Student: What surface of the target, pyridoxine 5'-phosphate synthase, does this small helical binder cover? Here are the starting sequences.

Target: MRALSVNLDHIATLRQARGTAYPSLTTAAGICEIAGADGITLHLREDRRHIQDRDLELISEVSLLPVTLEMAPTEEMLRIALKQRPRTVTLVPEHRLEITTEGGIDAIRSASTLKPVVDALKSEGIRACLFLEPERDQIEQARALGADSVELHTGRYAELFDERRHGEELNRIELAVTYGVSLGLQMNAGHGLHYQNIRPLAAIKGLQEFSIGHGIVSRSVFVGLERAIREMADLVRAQAPD

Binder: RKLTLEEKVARALKRFRKMGKRNYKDASKGMDKKEKKKAKKKFKKLYDEEFAEFLEAFEASGEDDFDAAFEAHLLQD

Tutor: It covers a polar, heavily charged patch. The target's loop from Glu46 to His50, which includes Asp47, Arg48 and Arg49, runs through the middle, with His10, Gln16, Arg45, Glu76 and Arg96 around it. Every structure and outcome here comes from computer prediction, with nothing measured in a lab. Each step makes one mutation in the template, the best binder so far.

Student: What does p.Asp77His do at the binder's C-terminus?

Tutor: Predicted binding is reduced, so the starting design remains the template. Asp77 hydrogen-bonds to target His10 and His191, and through its backbone to His43, Arg45 and His50. Histidine keeps the Arg45 bond, but otherwise bonds to target Asn7 and Asp9 and leans against Asp9 and His43. A small carboxylate probably suits this histidine-rich site better, even with the like charge of Asp9 nearby.

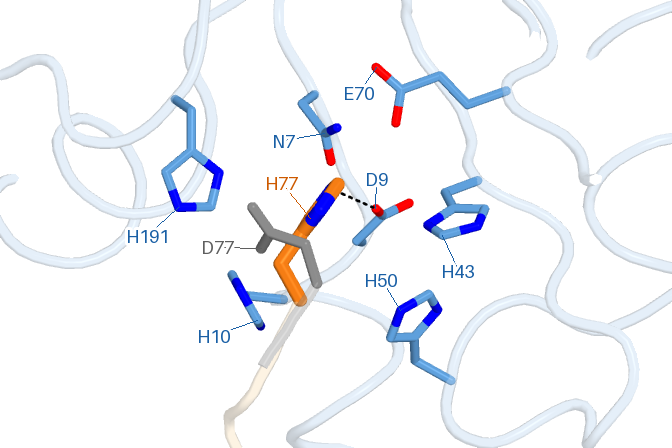
Binder p.Asp77His, with the old side chain in gray, the new one in orange and target residues including Asp9, His10, His43 and His191 in blue. Throughout, dashed lines are the polar contacts of just the one model drawn; a bond that most other predictions lack is treated as absent in the text.

Student: And p.Tyr47Asp, in the second helix?

Tutor: The variant falls far behind in the prediction and is dropped. Binder Tyr47 rests against target Asp47 and hydrogen-bonds to its backbone. The variant cannot be placed on the target with confidence, so its contacts are unknown. Removing the ring and putting a negative charge beside another could both be costly.

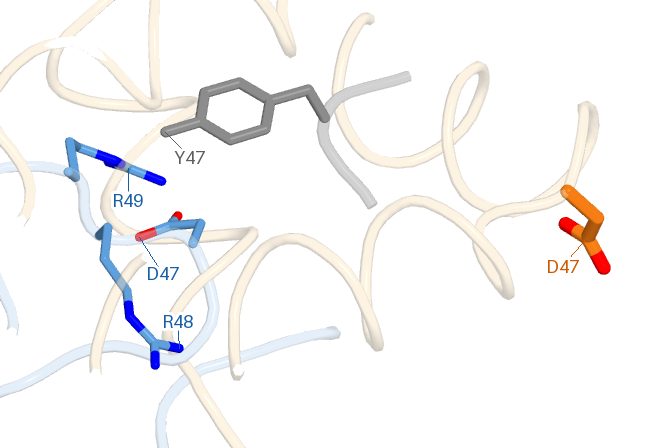
Binder p.Tyr47Asp, laid onto the earlier design's pose, with target Asp47, Arg48 and Arg49.

Student: What about p.Ala39Phe, earlier in that helix?

Tutor: Predicted binding is improved, and this becomes the template. Ala39 has no consistent contact with the target, and phenylalanine only grazes target Arg48 and Glu76. Elsewhere, binder Ala27 now lies against Arg48, while binder Asp77 loses its backbone bond to target His43. The ring may help seat the helices around Arg48, though such light contact is a weak explanation.

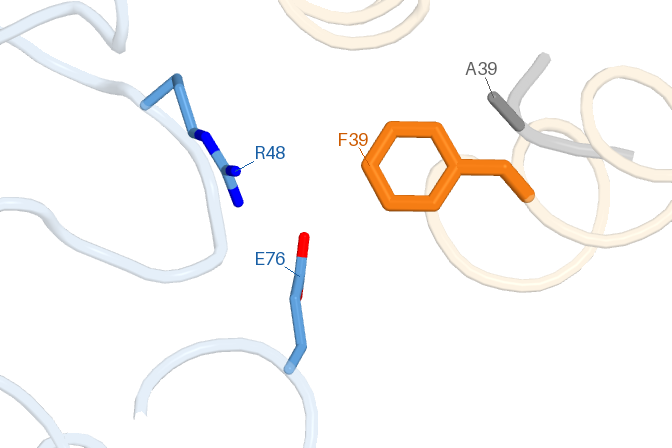
Binder p.Ala39Phe with target Arg48 and Glu76.

Student: How does p.Gln76Met fare in the binder's tail?

Tutor: It is expected to be a weaker binder, so Gln76 stays. Glutamine lies against target Arg49, whereas methionine just brushes Arg49 and His10. Binder Phe39 and Tyr47 gain contacts with target Glu76 and Arg49, respectively, but binder Glu50 stops packing against target Asp47. Binder Asp77 also loses its bond to target His10 and sits near the like charge of Asp9, so an unsettled tail may be the cost.

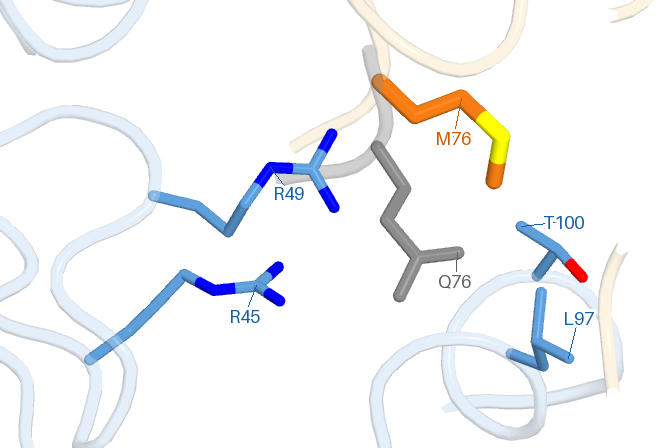
Binder p.Gln76Met with target Arg45, Arg49, Leu97 and Thr100.

Student: What happens with p.His73Trp, in the third helix?

Tutor: It comes out ahead in the prediction, and the template now carries both Phe39 and Trp73. Either residue at position 73 hydrogen-bonds to target Arg49 through its backbone, and the only other change is that binder Phe16 loses contact with Arg49. The larger ring might steady this end of the helix, but the contacts do not account for the gain.

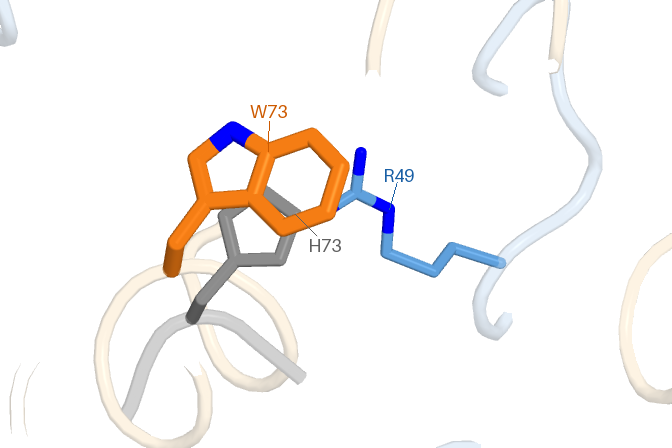
Binder p.His73Trp with target Arg49.

Student: And p.Arg22Ala, in the first helix?

Tutor: Predicted binding is essentially unchanged, and the template keeps Arg22. The arginine hydrogen-bonds to the backbone of target Gln16, while alanine makes no lasting contact. A bond appears between binder Glu53 and target His95. Either that compensates, or the arginine's bond is worth little, as is common where water competes for the same partners.

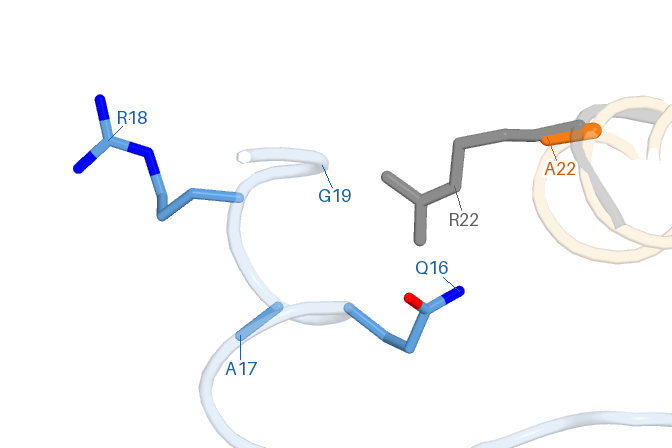
Binder p.Arg22Ala with target Gln16, Ala17, Arg18 and Gly19.

Student: What does p.Asp77Gln do?

Tutor: Predicted binding is greatly reduced, so Asp77 stays. In this template, aspartate bonds to target His10 and, through its backbone, to Arg45. Glutamine makes neither bond and lies against target Arg49 instead. Binder Trp73 loses its backbone bond to Arg49, although binder Phe16 regains contact there. Together with the histidine result, this suggests that a short, negative side chain holds the tail in place.

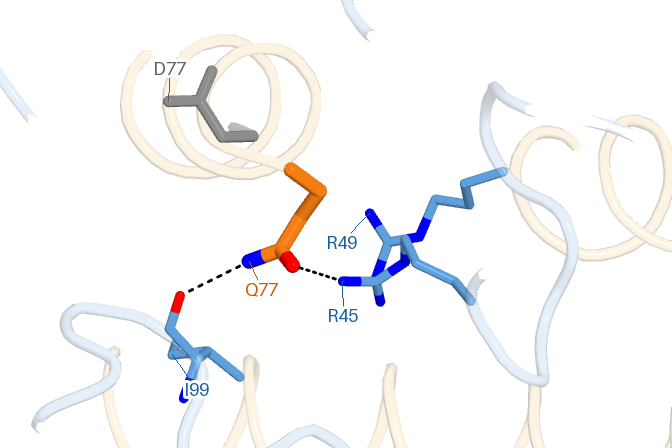
Binder p.Asp77Gln, with the old binder laid onto the new pose, beside target Arg45, Arg49 and Ile99.

Student: How about p.Met19Leu, in the first helix?

Tutor: It comes out about level in the prediction and is not carried forward. Methionine only skims target Arg49, and leucine has no regular contact. One hydrophobic side chain replaces another at the fringe of the interface, where there seems to be little to lose.

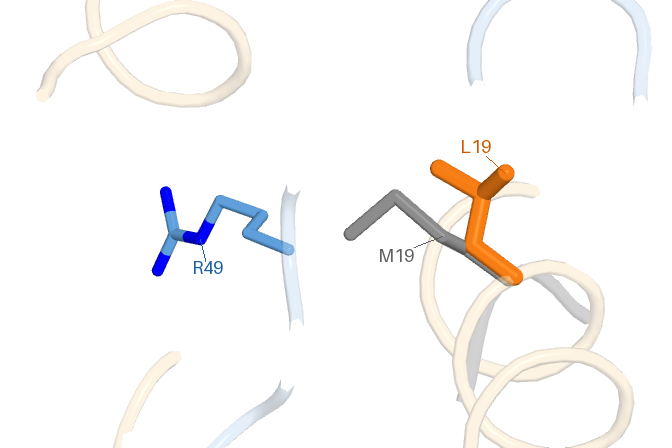
Binder p.Met19Leu with target Arg49.

Student: And p.Phe43Asn, in the second helix?

Tutor: This is expected to be a much weaker binder, and Phe43 is retained. Its ring lies against target Asp47, a contact that the small, polar asparagine does not maintain. A new contact between binder Glu53 and target Leu97 does not make up for it. Even a charged loop offers carbon atoms and flat peptide groups, and a broad ring probably covers them well.

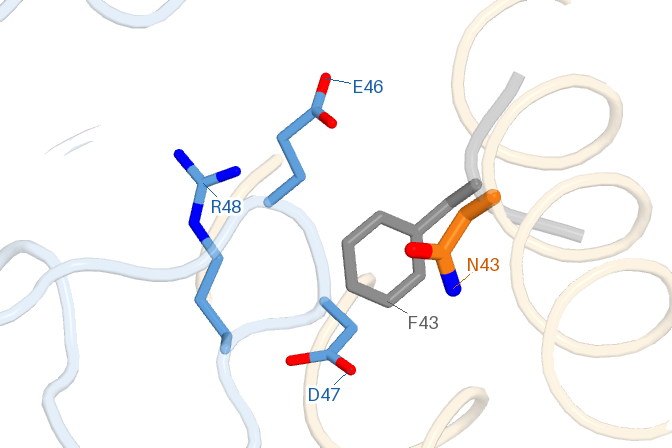
Binder p.Phe43Asn with target Glu46, Asp47 and Arg48.

Student: What about p.Glu50Asp, further along that helix?

Tutor: Predicted binding drops sharply, so the template keeps Glu50. Glutamate forms a salt bridge with target Arg49 and packs against target Asp47 despite their like charges. Aspartate, one methylene shorter, loses both interactions yet stays close to Asp47. It apparently keeps the repulsion without the reach that pays for it.

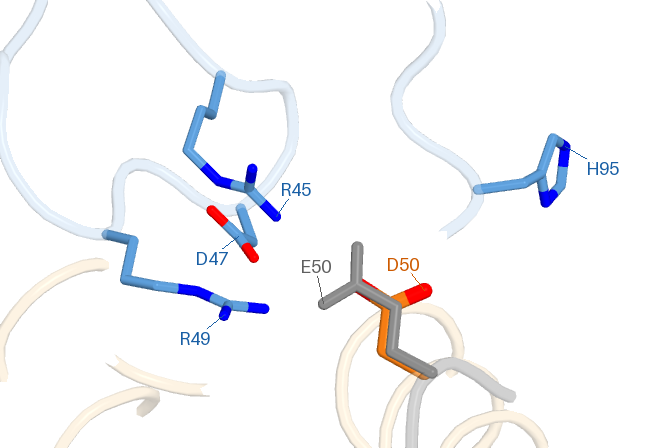
Binder p.Glu50Asp with target Arg45, Asp47, Arg49 and His95.

Student: How does p.Gln76Pro turn out?

Tutor: It comes out behind in the prediction and is set aside. In the current template, Gln76 only lightly touches target Arg45, Arg49 and His50. Proline sits more firmly against both arginines, and binder Phe16 returns to Arg49, but binder Asp77 loses its backbone bond to Arg45. Proline's rigid backbone may misalign the tail. Like methionine at this position, it costs Asp77 a hydrogen bond, which could be the shared cause.

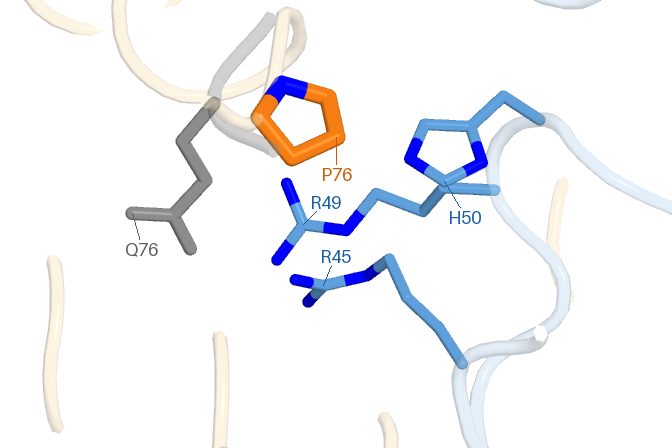
Binder p.Gln76Pro with target Arg45, Arg49 and His50.

Student: And p.Tyr47Glu?

Tutor: Predicted binding is heavily reduced, and Tyr47 remains. Glutamate keeps neither the packing against target Asp47 nor the bond to its backbone, and finds no stable partner. Binder Glu50 also ends up near the like charge of target Glu94. Both acids fare badly at this position, so the lost ring, the added charge or both are likely responsible.

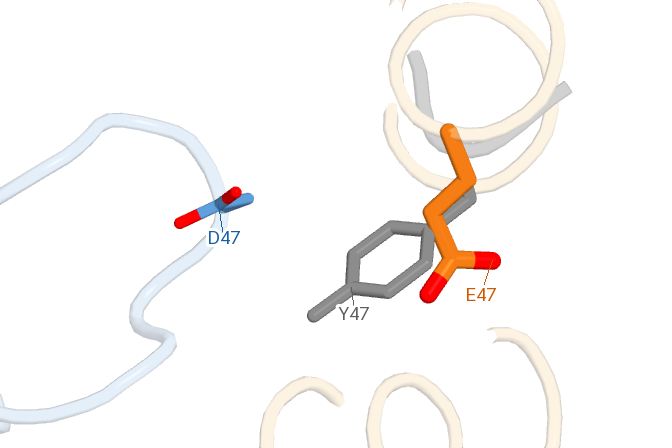
Binder p.Tyr47Glu with target Asp47.

Student: What does p.Tyr47Phe do?

Tutor: It is expected to bind about as well as the template, which stays as it is. Without the hydroxyl, the hydrogen bond to the backbone of target Asp47 disappears, but the ring still rests on that residue. Binder Asn23 now bonds to that backbone, perhaps filling in. Compared with the two acids, this suggests that an uncharged ring matters more than the hydroxyl.

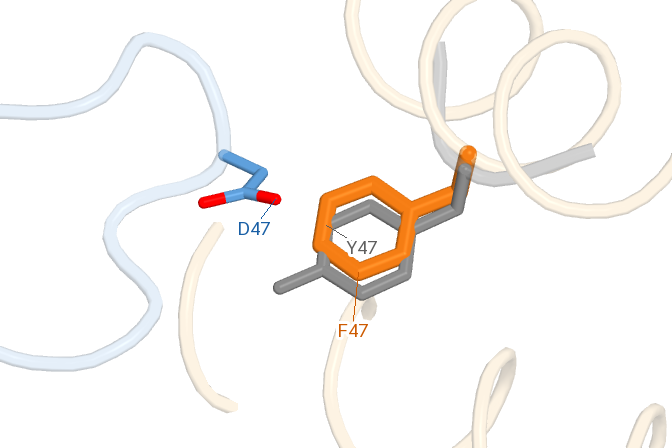
Binder p.Tyr47Phe with target Asp47.

Student: How about p.Glu53Asp, in the second helix?

Tutor: The prediction shows no real change, so Glu53 is kept. Glutamate grazes target His95 and Arg96, and aspartate grazes only Arg96. The same shortening that is so costly at binder position 50 is tolerated here, probably because no salt bridge depends on the length.

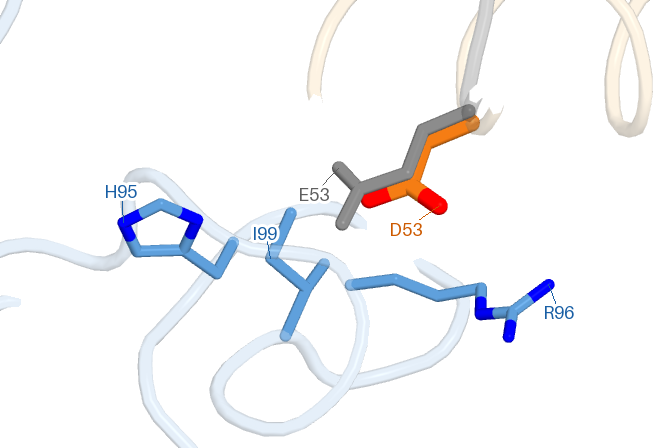
Binder p.Glu53Asp with target His95, Arg96 and Ile99.

Student: And p.Phe43Leu?

Tutor: It lands far behind in the prediction and is discarded. Leucine still packs against target Asp47, as phenylalanine does. The first helix even gains contacts: binder Arg22 bonds to the backbone of target Ala17, and binder Asp26 bonds to target Gln16 and touches Gln52. These contacts do not explain the loss. Since asparagine also fares badly, the ring's size or flatness may supply something that hydrophobicity alone cannot.

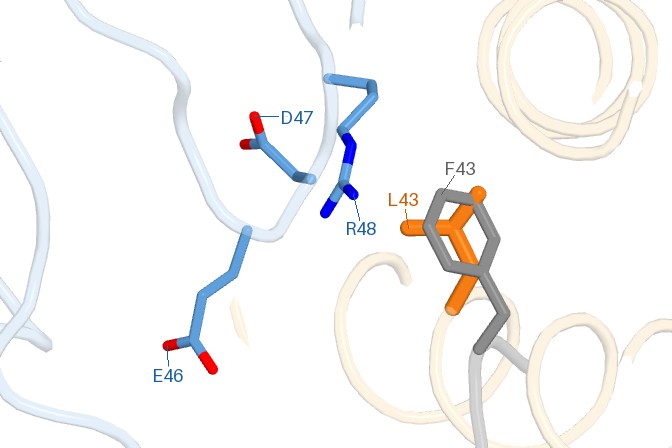
Binder p.Phe43Leu with target Glu46, Asp47 and Arg48.

Student: Which design is best overall?

Tutor: The one carrying p.Ala39Phe and p.His73Trp. It is expected to be a much stronger binder than the starting design, and its interface is modelled with confidence.

Final binder: RKLTLEEKVARALKRFRKMGKRNYKDASKGMDKKEKKKFKKKFKKLYDEEFAEFLEAFEASGEDDFDAAFEAWLLQD

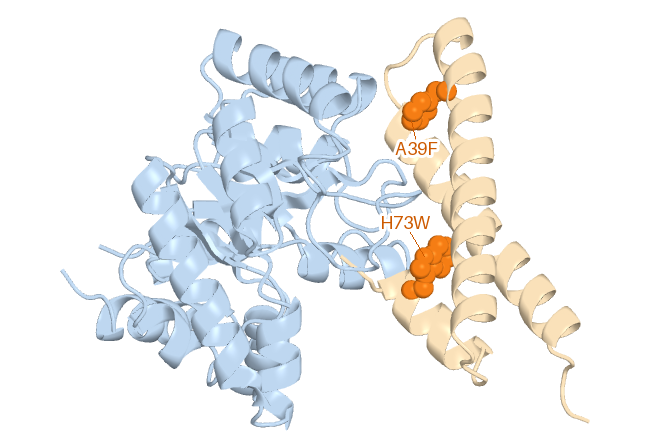
The whole final complex, with the target in pale blue, the binder in pale orange and the side chains that differ from the start as orange spheres.

Student: So what does this target want from a binder?

Tutor: The predictions favor a close fit around the target's Asp47, Arg48 and Arg49. On the binder, that means phenylalanine at 43, tyrosine or phenylalanine at 47, and glutamate at 50 to reach Arg49. They also favor a tail ending in Gln76 and Asp77, with the aspartate bonded to target His10 and Arg45. Phenylalanine at 39 and tryptophan at 73 each improve predicted binding, for less clear reasons, while positions 19, 22 and 53 tolerate the mutations tried.

The changes they disfavor are acids at 47, leucine or asparagine at 43, a shorter acid at 50, and tail mutations that disturb the hydrogen bonds of Asp77. Binder Asn23, Ala27 and Leu46 also contact the central loop, but their importance is untested.